The target is a glutaredoxin family protein from Treponema putidum, possibly a single domain of it.

Target sequence: MKFDMDKIRIEVYTMTTCPHCPPVKAYCEDLPCSKVFFDETDPQFEERAKKLGVEWVPVVFVFSDKGERLGKYSSVEELKEAGF

Starting minibinder sequence: GIKEKLIDLMYEVMDAAGRPGQPVPYSEPEDMIEALYRLLEDYEGPEAEEFYEKFLEIAKEYLN

This is the structural model for those sequences.
Amino acid sequence: MKFDMDKIRIEVYTMTTCPHCPPVKAYCEDLPCSKVFFDETDPQFEERAKKLGVEWVPVVFVFSDKGERLGKYSSVEELKEAGF
Amino acid sequence: GIKEKLIDLMYEVMDAAGRPGQPVPYSEPEDMIEALYRLLEDYEGPEAEEFYEKFLEIAKEYLN
Repeated sequence: MKFDMDKIRIEVYTMTTCPHCPPVKAYCEDLPCSKVFFDETDPQFEERAKKLGVEWVPVVFVFSDKGERLGKYSSVEELKEAGF
Repeated sequence: GIKEKLIDLMYEVMDAAGRPGQPVPYSEPEDMIEALYRLLEDYEGPEAEEFYEKFLEIAKEYLN
């Protein structure tokens, strides 16, 4: 694996109206790392998305335990290629 | 309106990039403009100049 799952945290951005988001969300739910999911039902979604420069969902950000952004992935295939 | 035009162009760019999904529909036009600019910065296909010209046309409408 490319990442140490014990030392990363992922943030998964989706929207409930997005038909392509569920497969990415489901895949991430089974990963053995720290994770948090955000969608537009959260009143802070737009603010969080803007802070990270989110343009398009689904998207998964990977952070180190020090908060450094290590990766940005938009599909199950990209996640698998990165070692998830 | 301007927001609809920005959203339409975002779909056009991401369709050309082969990335299924949907845009974040930011409330403010300025935030949508910034988001589309970021997508265009990353786009490396043959349509890049055409997309950028369309983006500038929309942005000019907003700025007058």

All structures and changes in binding described here are computed from modelled interfaces, not measured.

The first variant has glutamate in place of the binder's Gln22, a loop residue that lies against the target's Met15, Thr17 and Cys18 and hydrogen-bonds to Thr17 and the backbones of Cys18 and Val57. The change is predicted to destabilize the complex greatly, and the starting design remains the baseline. No reliable binding pose emerges. Losing the amide's hydrogen-bond donor may matter in this setting.

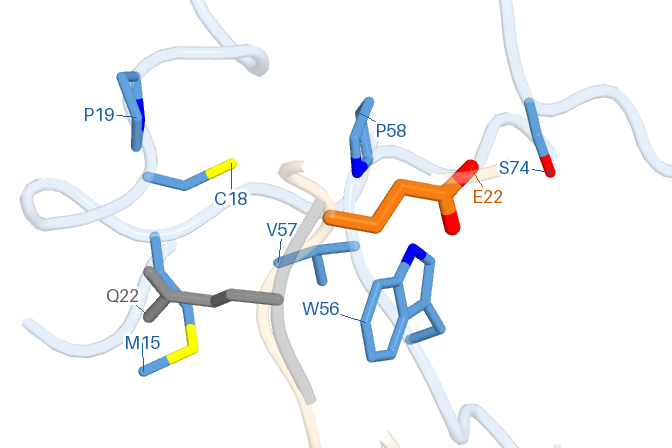
Glutamate in place of Gln22, overlaid on the earlier pose near target residues including Met15, Cys18 and Val57, with the old side chain gray, the new one orange and the target blue. These views use one predicted model apiece and draw its polar contacts as dashes; the text counts only contacts that most of the models share.

The next variant combines valine in place of Met14, in the binder's first helix, with methionine in place of the loop's Pro23. Both original residues rest on the target's Trp56. A much weaker binder is expected, and neither change is kept. The replacements still reach Trp56, but the binder's Met10 and Tyr11 lose their target contacts. A shorter helical side chain or a looser loop could be responsible.

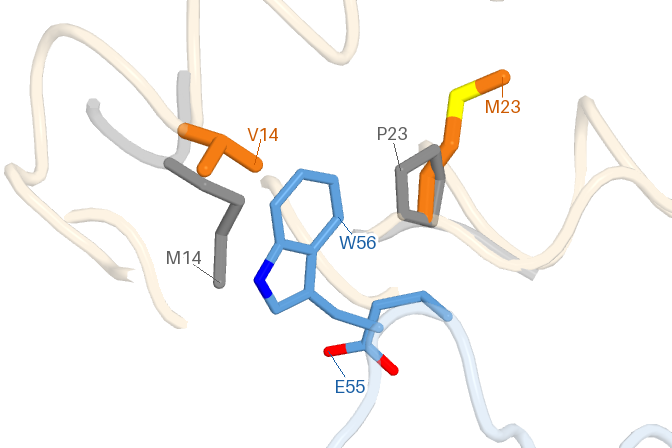
Valine in place of Met14 and methionine in place of Pro23, with the target's Glu55 and Trp56.

Aspartate in place of the binder's Met10 alters a first-helix residue that leans on the target's Glu55. This is predicted to destabilize the complex, so methionine stays. Asp10 only grazes the target's Trp56, and the binder's Arg19 loses its backbone hydrogen bond to that residue. A short, acidic side chain probably makes a poor neighbour for a glutamate.

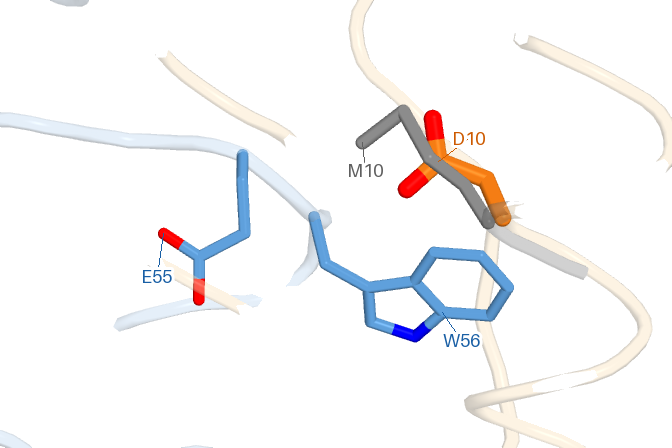
Aspartate in place of Met10, with the target's Glu55 and Trp56.

The binder's Arg19, whose loop backbone hydrogen-bonds to the target's Trp56, is next exchanged for tyrosine. The variant is expected to be a stronger binder and becomes the baseline. Tyr19 and the binder's Val24 now pack against Trp56, while the binder's Tyr11 and Pro23 draw away from it. An aromatic ring plausibly covers the tryptophan well enough to outweigh those losses.

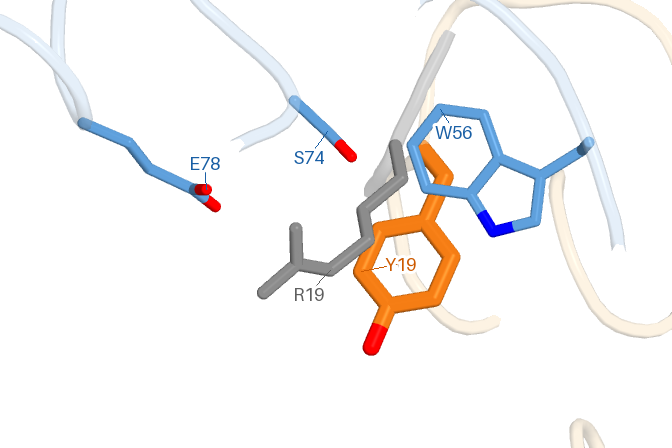
Tyrosine in place of Arg19, with the target's Trp56, Ser74 and Glu78.

Isoleucine in place of Leu39 changes a residue of the binder's second helix that only brushes the target's Glu55 and Trp56. The prediction is a sharply destabilized complex, and leucine is retained. Ile39 sits more firmly on both residues, but the pose shifts, breaking the hydrogen bond from the binder's Gln22 to the target's Thr17. Branching close to the backbone may improve local contact at the expense of the wider fit.

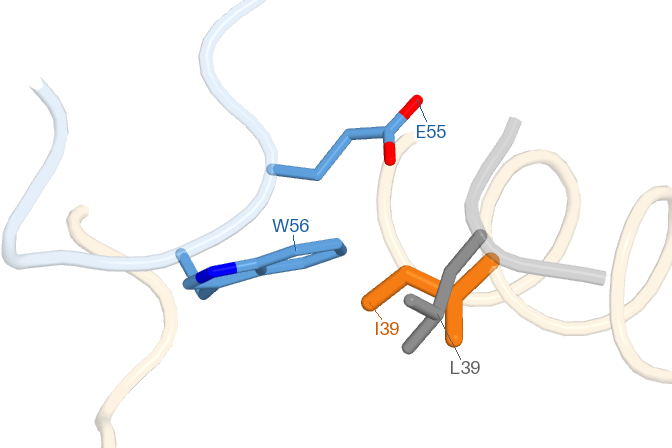
Isoleucine in place of Leu39, with the target's Glu55 and Trp56.

Back in the loop, glutamate takes the place of the binder's Pro20, which lies against the target's His20. The change is predicted to stabilize the complex and joins Tyr19 in the baseline. Glu20 touches the same histidine, so the contacts do not explain the gain, although an acid could complement a partly protonated imidazole.

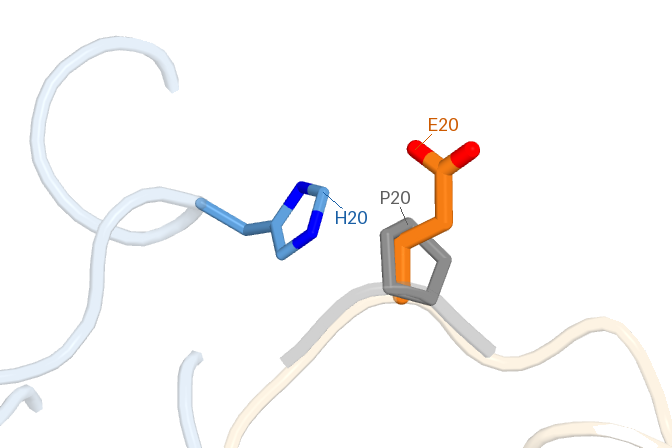
Glutamate in place of Pro20, with the target's His20.

The binder's loop residue Ser27 hydrogen-bonds to the target's Glu46 through both backbone and side chain. With alanine in its place, the design is expected to bind far more weakly, and the change is discarded. The variant cannot be placed on the target with confidence. Since alanine lacks only the hydroxyl, that group's bond to the glutamate probably helps to anchor the loop.

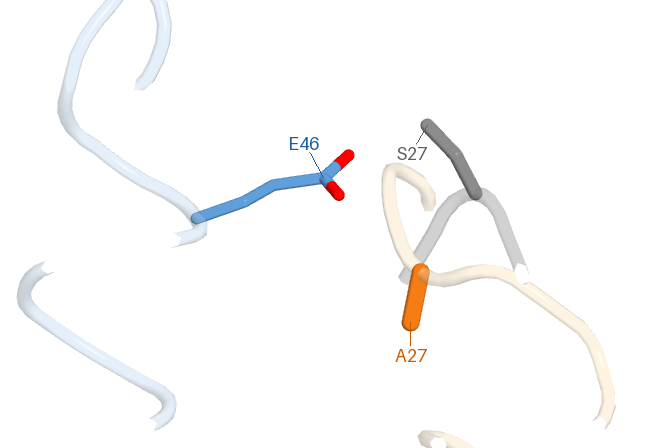
Alanine in place of Ser27, overlaid on the earlier pose beside the target's Glu46.

Lysine in place of the binder's Pro25 removes a ring that rests on the target's Met15. Predicted stability is essentially unchanged, and the baseline keeps proline. Lys25 just skims the target's Met15 and Glu46 and forms no salt bridge, suggesting that close packing here is dispensable.

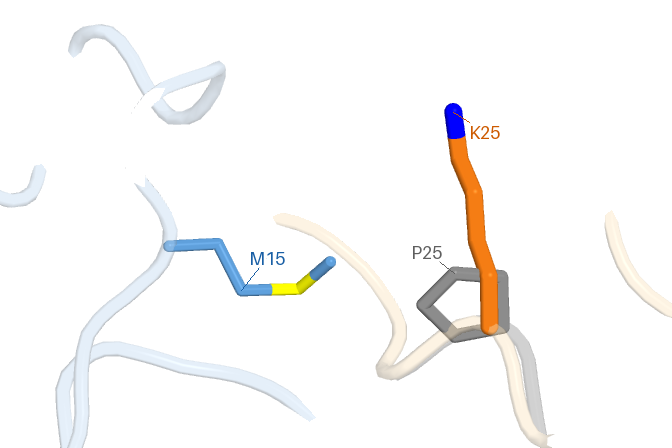
Lysine in place of Pro25, with the target's Met15.

Another variant puts lysine in place of Glu30, a residue of the binder's second helix with no persistent target contact. It is expected to bind about as well as the baseline and is not adopted. Lys30 also stays clear of the target, which probably explains why reversing the charge matters so little.

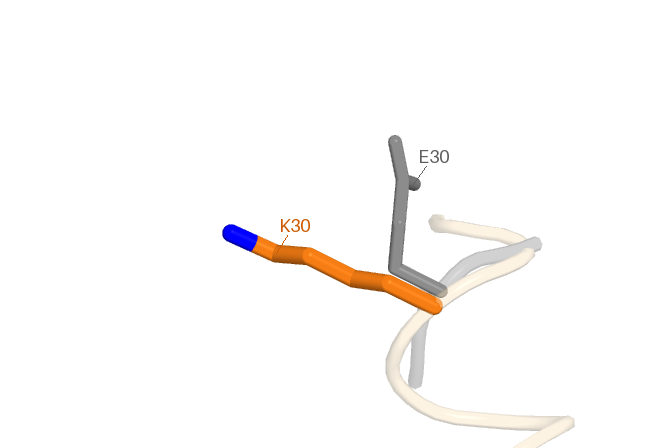
Lysine in place of Glu30, with no target residue near enough to be drawn.

The binder's loop residue Tyr26 packs against the target's Glu46, Ala49 and Lys50 and hydrogen-bonds to the backbones of Ala49, Lys50 and Val54. Isoleucine in its place is predicted to destabilize the complex severely, so tyrosine remains. Ile26 makes only slight contact with Glu46, and the binder's Tyr19 moves from Trp56 to the target's Ser74 and Glu78. Isoleucine seems to lack both the reach to fill this site and the hydroxyl to engage its backbone.

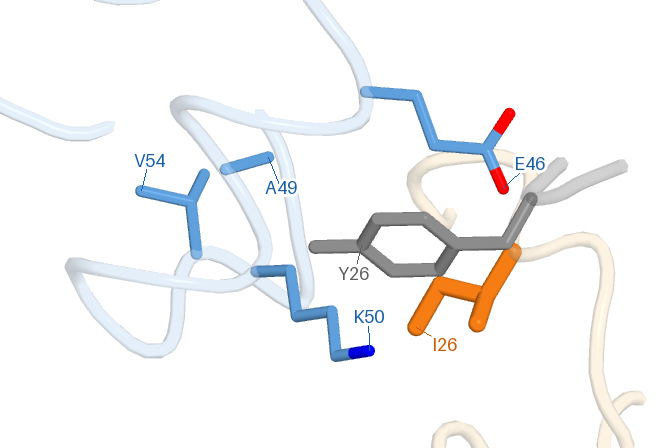
Isoleucine in place of Tyr26, with the target's Glu46, Ala49, Lys50 and Val54.

Tryptophan in place of the binder's Met14 enlarges a helical side chain that rests on the target's Trp56. A far weaker binder is the expected result, and the baseline stands. Trp14 finds no lasting target contact, and the binder's Tyr19 also leaves Trp56. The rigid indole probably cannot fit where a flexible methionine does.

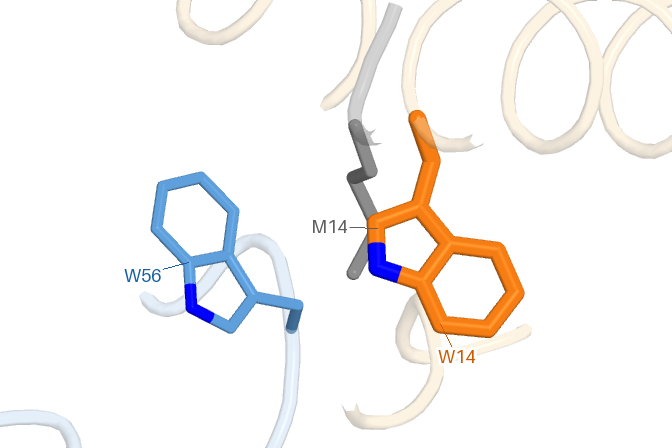
Tryptophan in place of Met14, with the target's Trp56.

In the binder's second helix, Ala35 sits against the target's Glu55. Glycine in its place is predicted to destabilize the complex markedly and is not carried forward. Gly35 hardly meets Glu55, and the binder's Arg38 loses contact with it too. Removing the methyl group likely leaves a gap and may also loosen the helix.

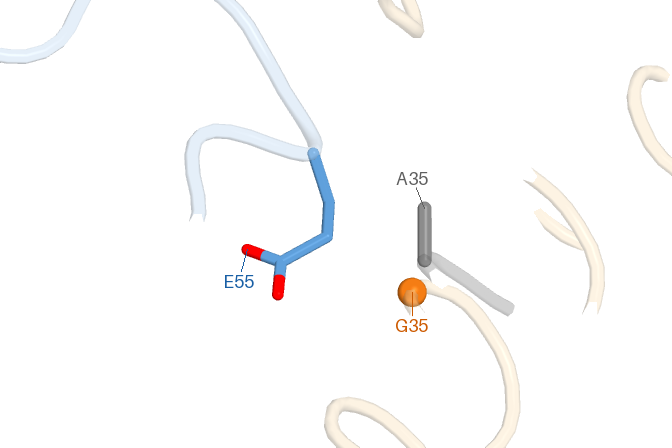
Glycine in place of Ala35, with the target's Glu55.

The following variant has glutamate in place of the binder's Tyr19 and proline in place of its Glu20, residues that touch the target's Trp56 and His20 respectively. It is expected to be a much weaker binder, leaving the baseline as it is. Glu19 gives up the tryptophan and lies near the target's Glu78, where like charges may repel. Pro20 touches His20 and hydrogen-bonds to Trp56 through its backbone, but has already proved less favorable than glutamate in the predictions. Both changes may contribute.

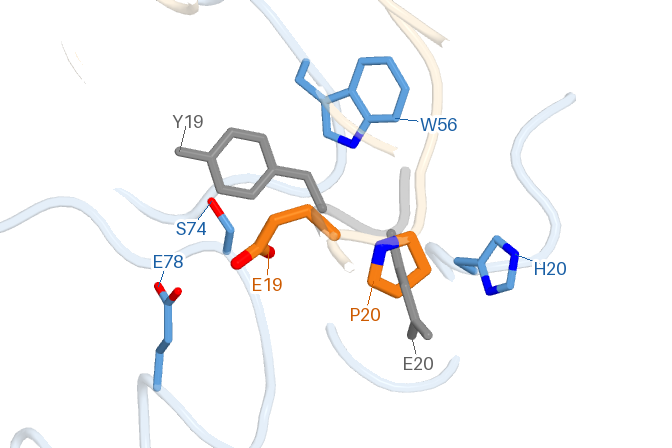
Glutamate in place of Tyr19 and proline in place of Glu20, with the target's His20, Trp56, Ser74 and Glu78.

Glutamate in place of the binder's Gln22 is then paired with leucine in place of Ala59. The glutamine packs and hydrogen-bonds with the target's Thr17 and Cys18 and pairs with the backbone of Val57, whereas Ala59, in the binder's third helix, has no regular target contact. Together the changes are predicted to stabilize the complex, and both enter the baseline. Glu22 keeps the Val57 bond and lies against the target's Cys18 and Pro19, while Leu59 stays off the interface. The contacts do not explain why this succeeds when Glu22 alone fares so poorly in the starting design. Leu59, the earlier changes at binder positions 19 and 20, or both may make the difference.

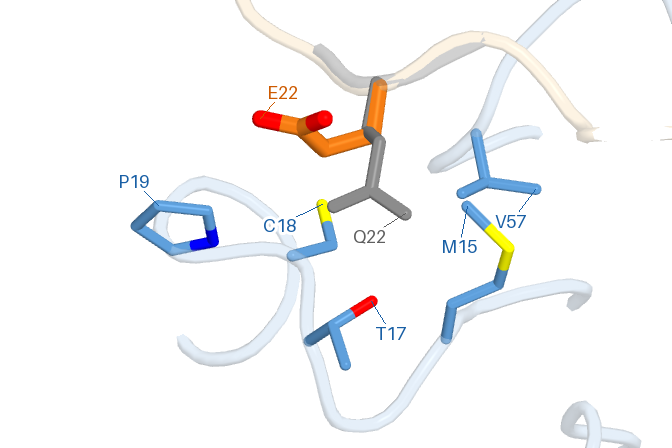
Glutamate in place of Gln22, with the target's Met15, Thr17, Cys18, Pro19 and Val57.

Tyrosine in place of the binder's Glu22 alters that contact with the target's Cys18, Pro19 and Val57. Weaker binding is expected, so glutamate stays. Tyr22 preserves the backbone bond and the Cys18 contact but trades Pro19 for the target's Met15. The bulky ring may suit this site less well than a slender polar chain.

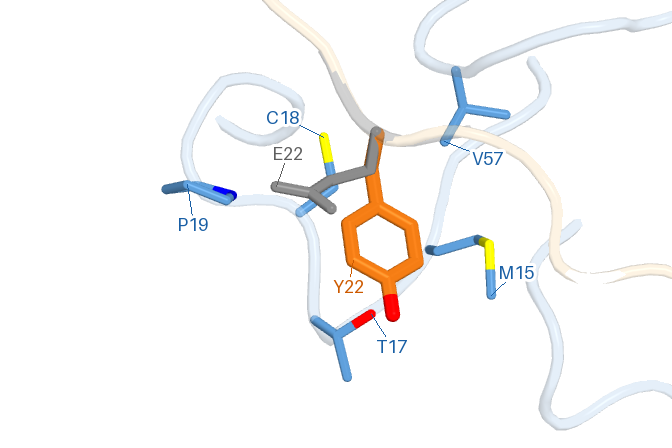
Tyrosine in place of Glu22, with the target's Met15, Thr17, Cys18, Pro19 and Val57.

Glycine in place of the binder's Pro23 changes a loop residue that only lightly touches the target's Met15, Glu55 and Trp56. The complex is predicted to be greatly destabilized, and proline is kept. No dependable pose is found. With so little direct contact to lose, proline's likely role is to hold the loop in shape.

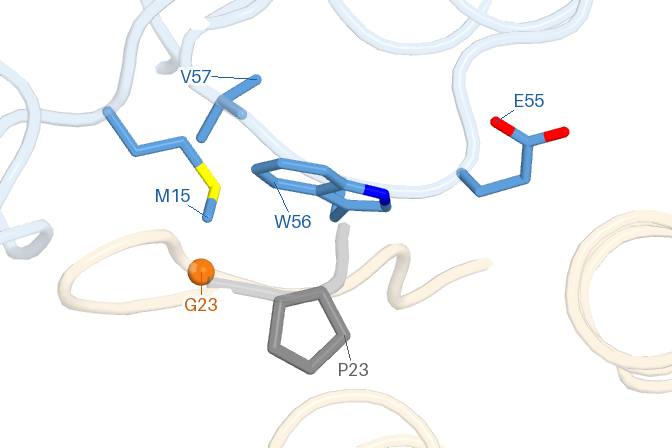
Glycine in place of Pro23, overlaid on the earlier pose near the target's Met15, Glu55, Trp56 and Val57.

The best design overall carries Tyr19, Glu20, Glu22 and Leu59. Its interface is modelled with confidence, and it is expected to be a much stronger binder than the starting design.

Final sequence: GIKEKLIDLMYEVMDAAGYEGEPVPYSEPEDMIEALYRLLEDYEGPEAEEFYEKFLEILKEYLN

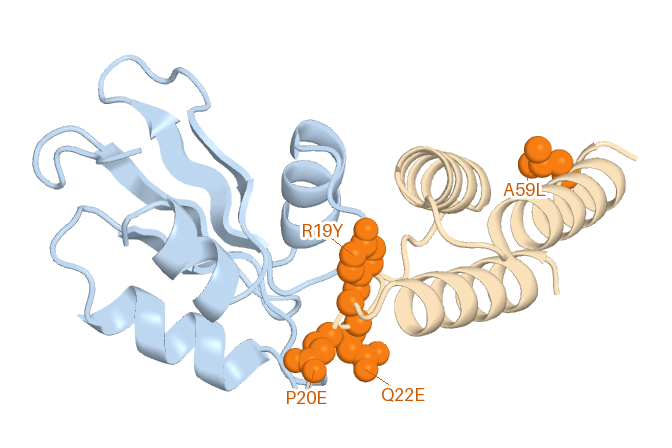
The whole final complex, with the target pale blue, the binder pale orange and the side chains that differ from the start as orange spheres.

Against this target, the predictions favor a well-shaped binder loop whose positions 22 and 24 pair with the backbones of the target's Val57 and Glu55. Within that loop they favor proline at 23, tyrosine at 26 against the target's Glu46, Ala49 and Lys50, and a serine hydroxyl at 27 for Glu46. The target's Trp56 is best covered by an aromatic residue at binder position 19 and a flexible methionine at 14, while its Glu55 suits methionine at 10 and alanine at 35. Glutamate is favored at binder position 20, beside the target's His20, and appears at 22 in the best design, though only with the other adopted changes. Binder positions 25 and 30 tolerate lysine. The predictions argue against glycine at 23 or 35, isoleucine at 26 or 39, large rings at 14 or 22, and an acid at 10 or, less certainly, at 19.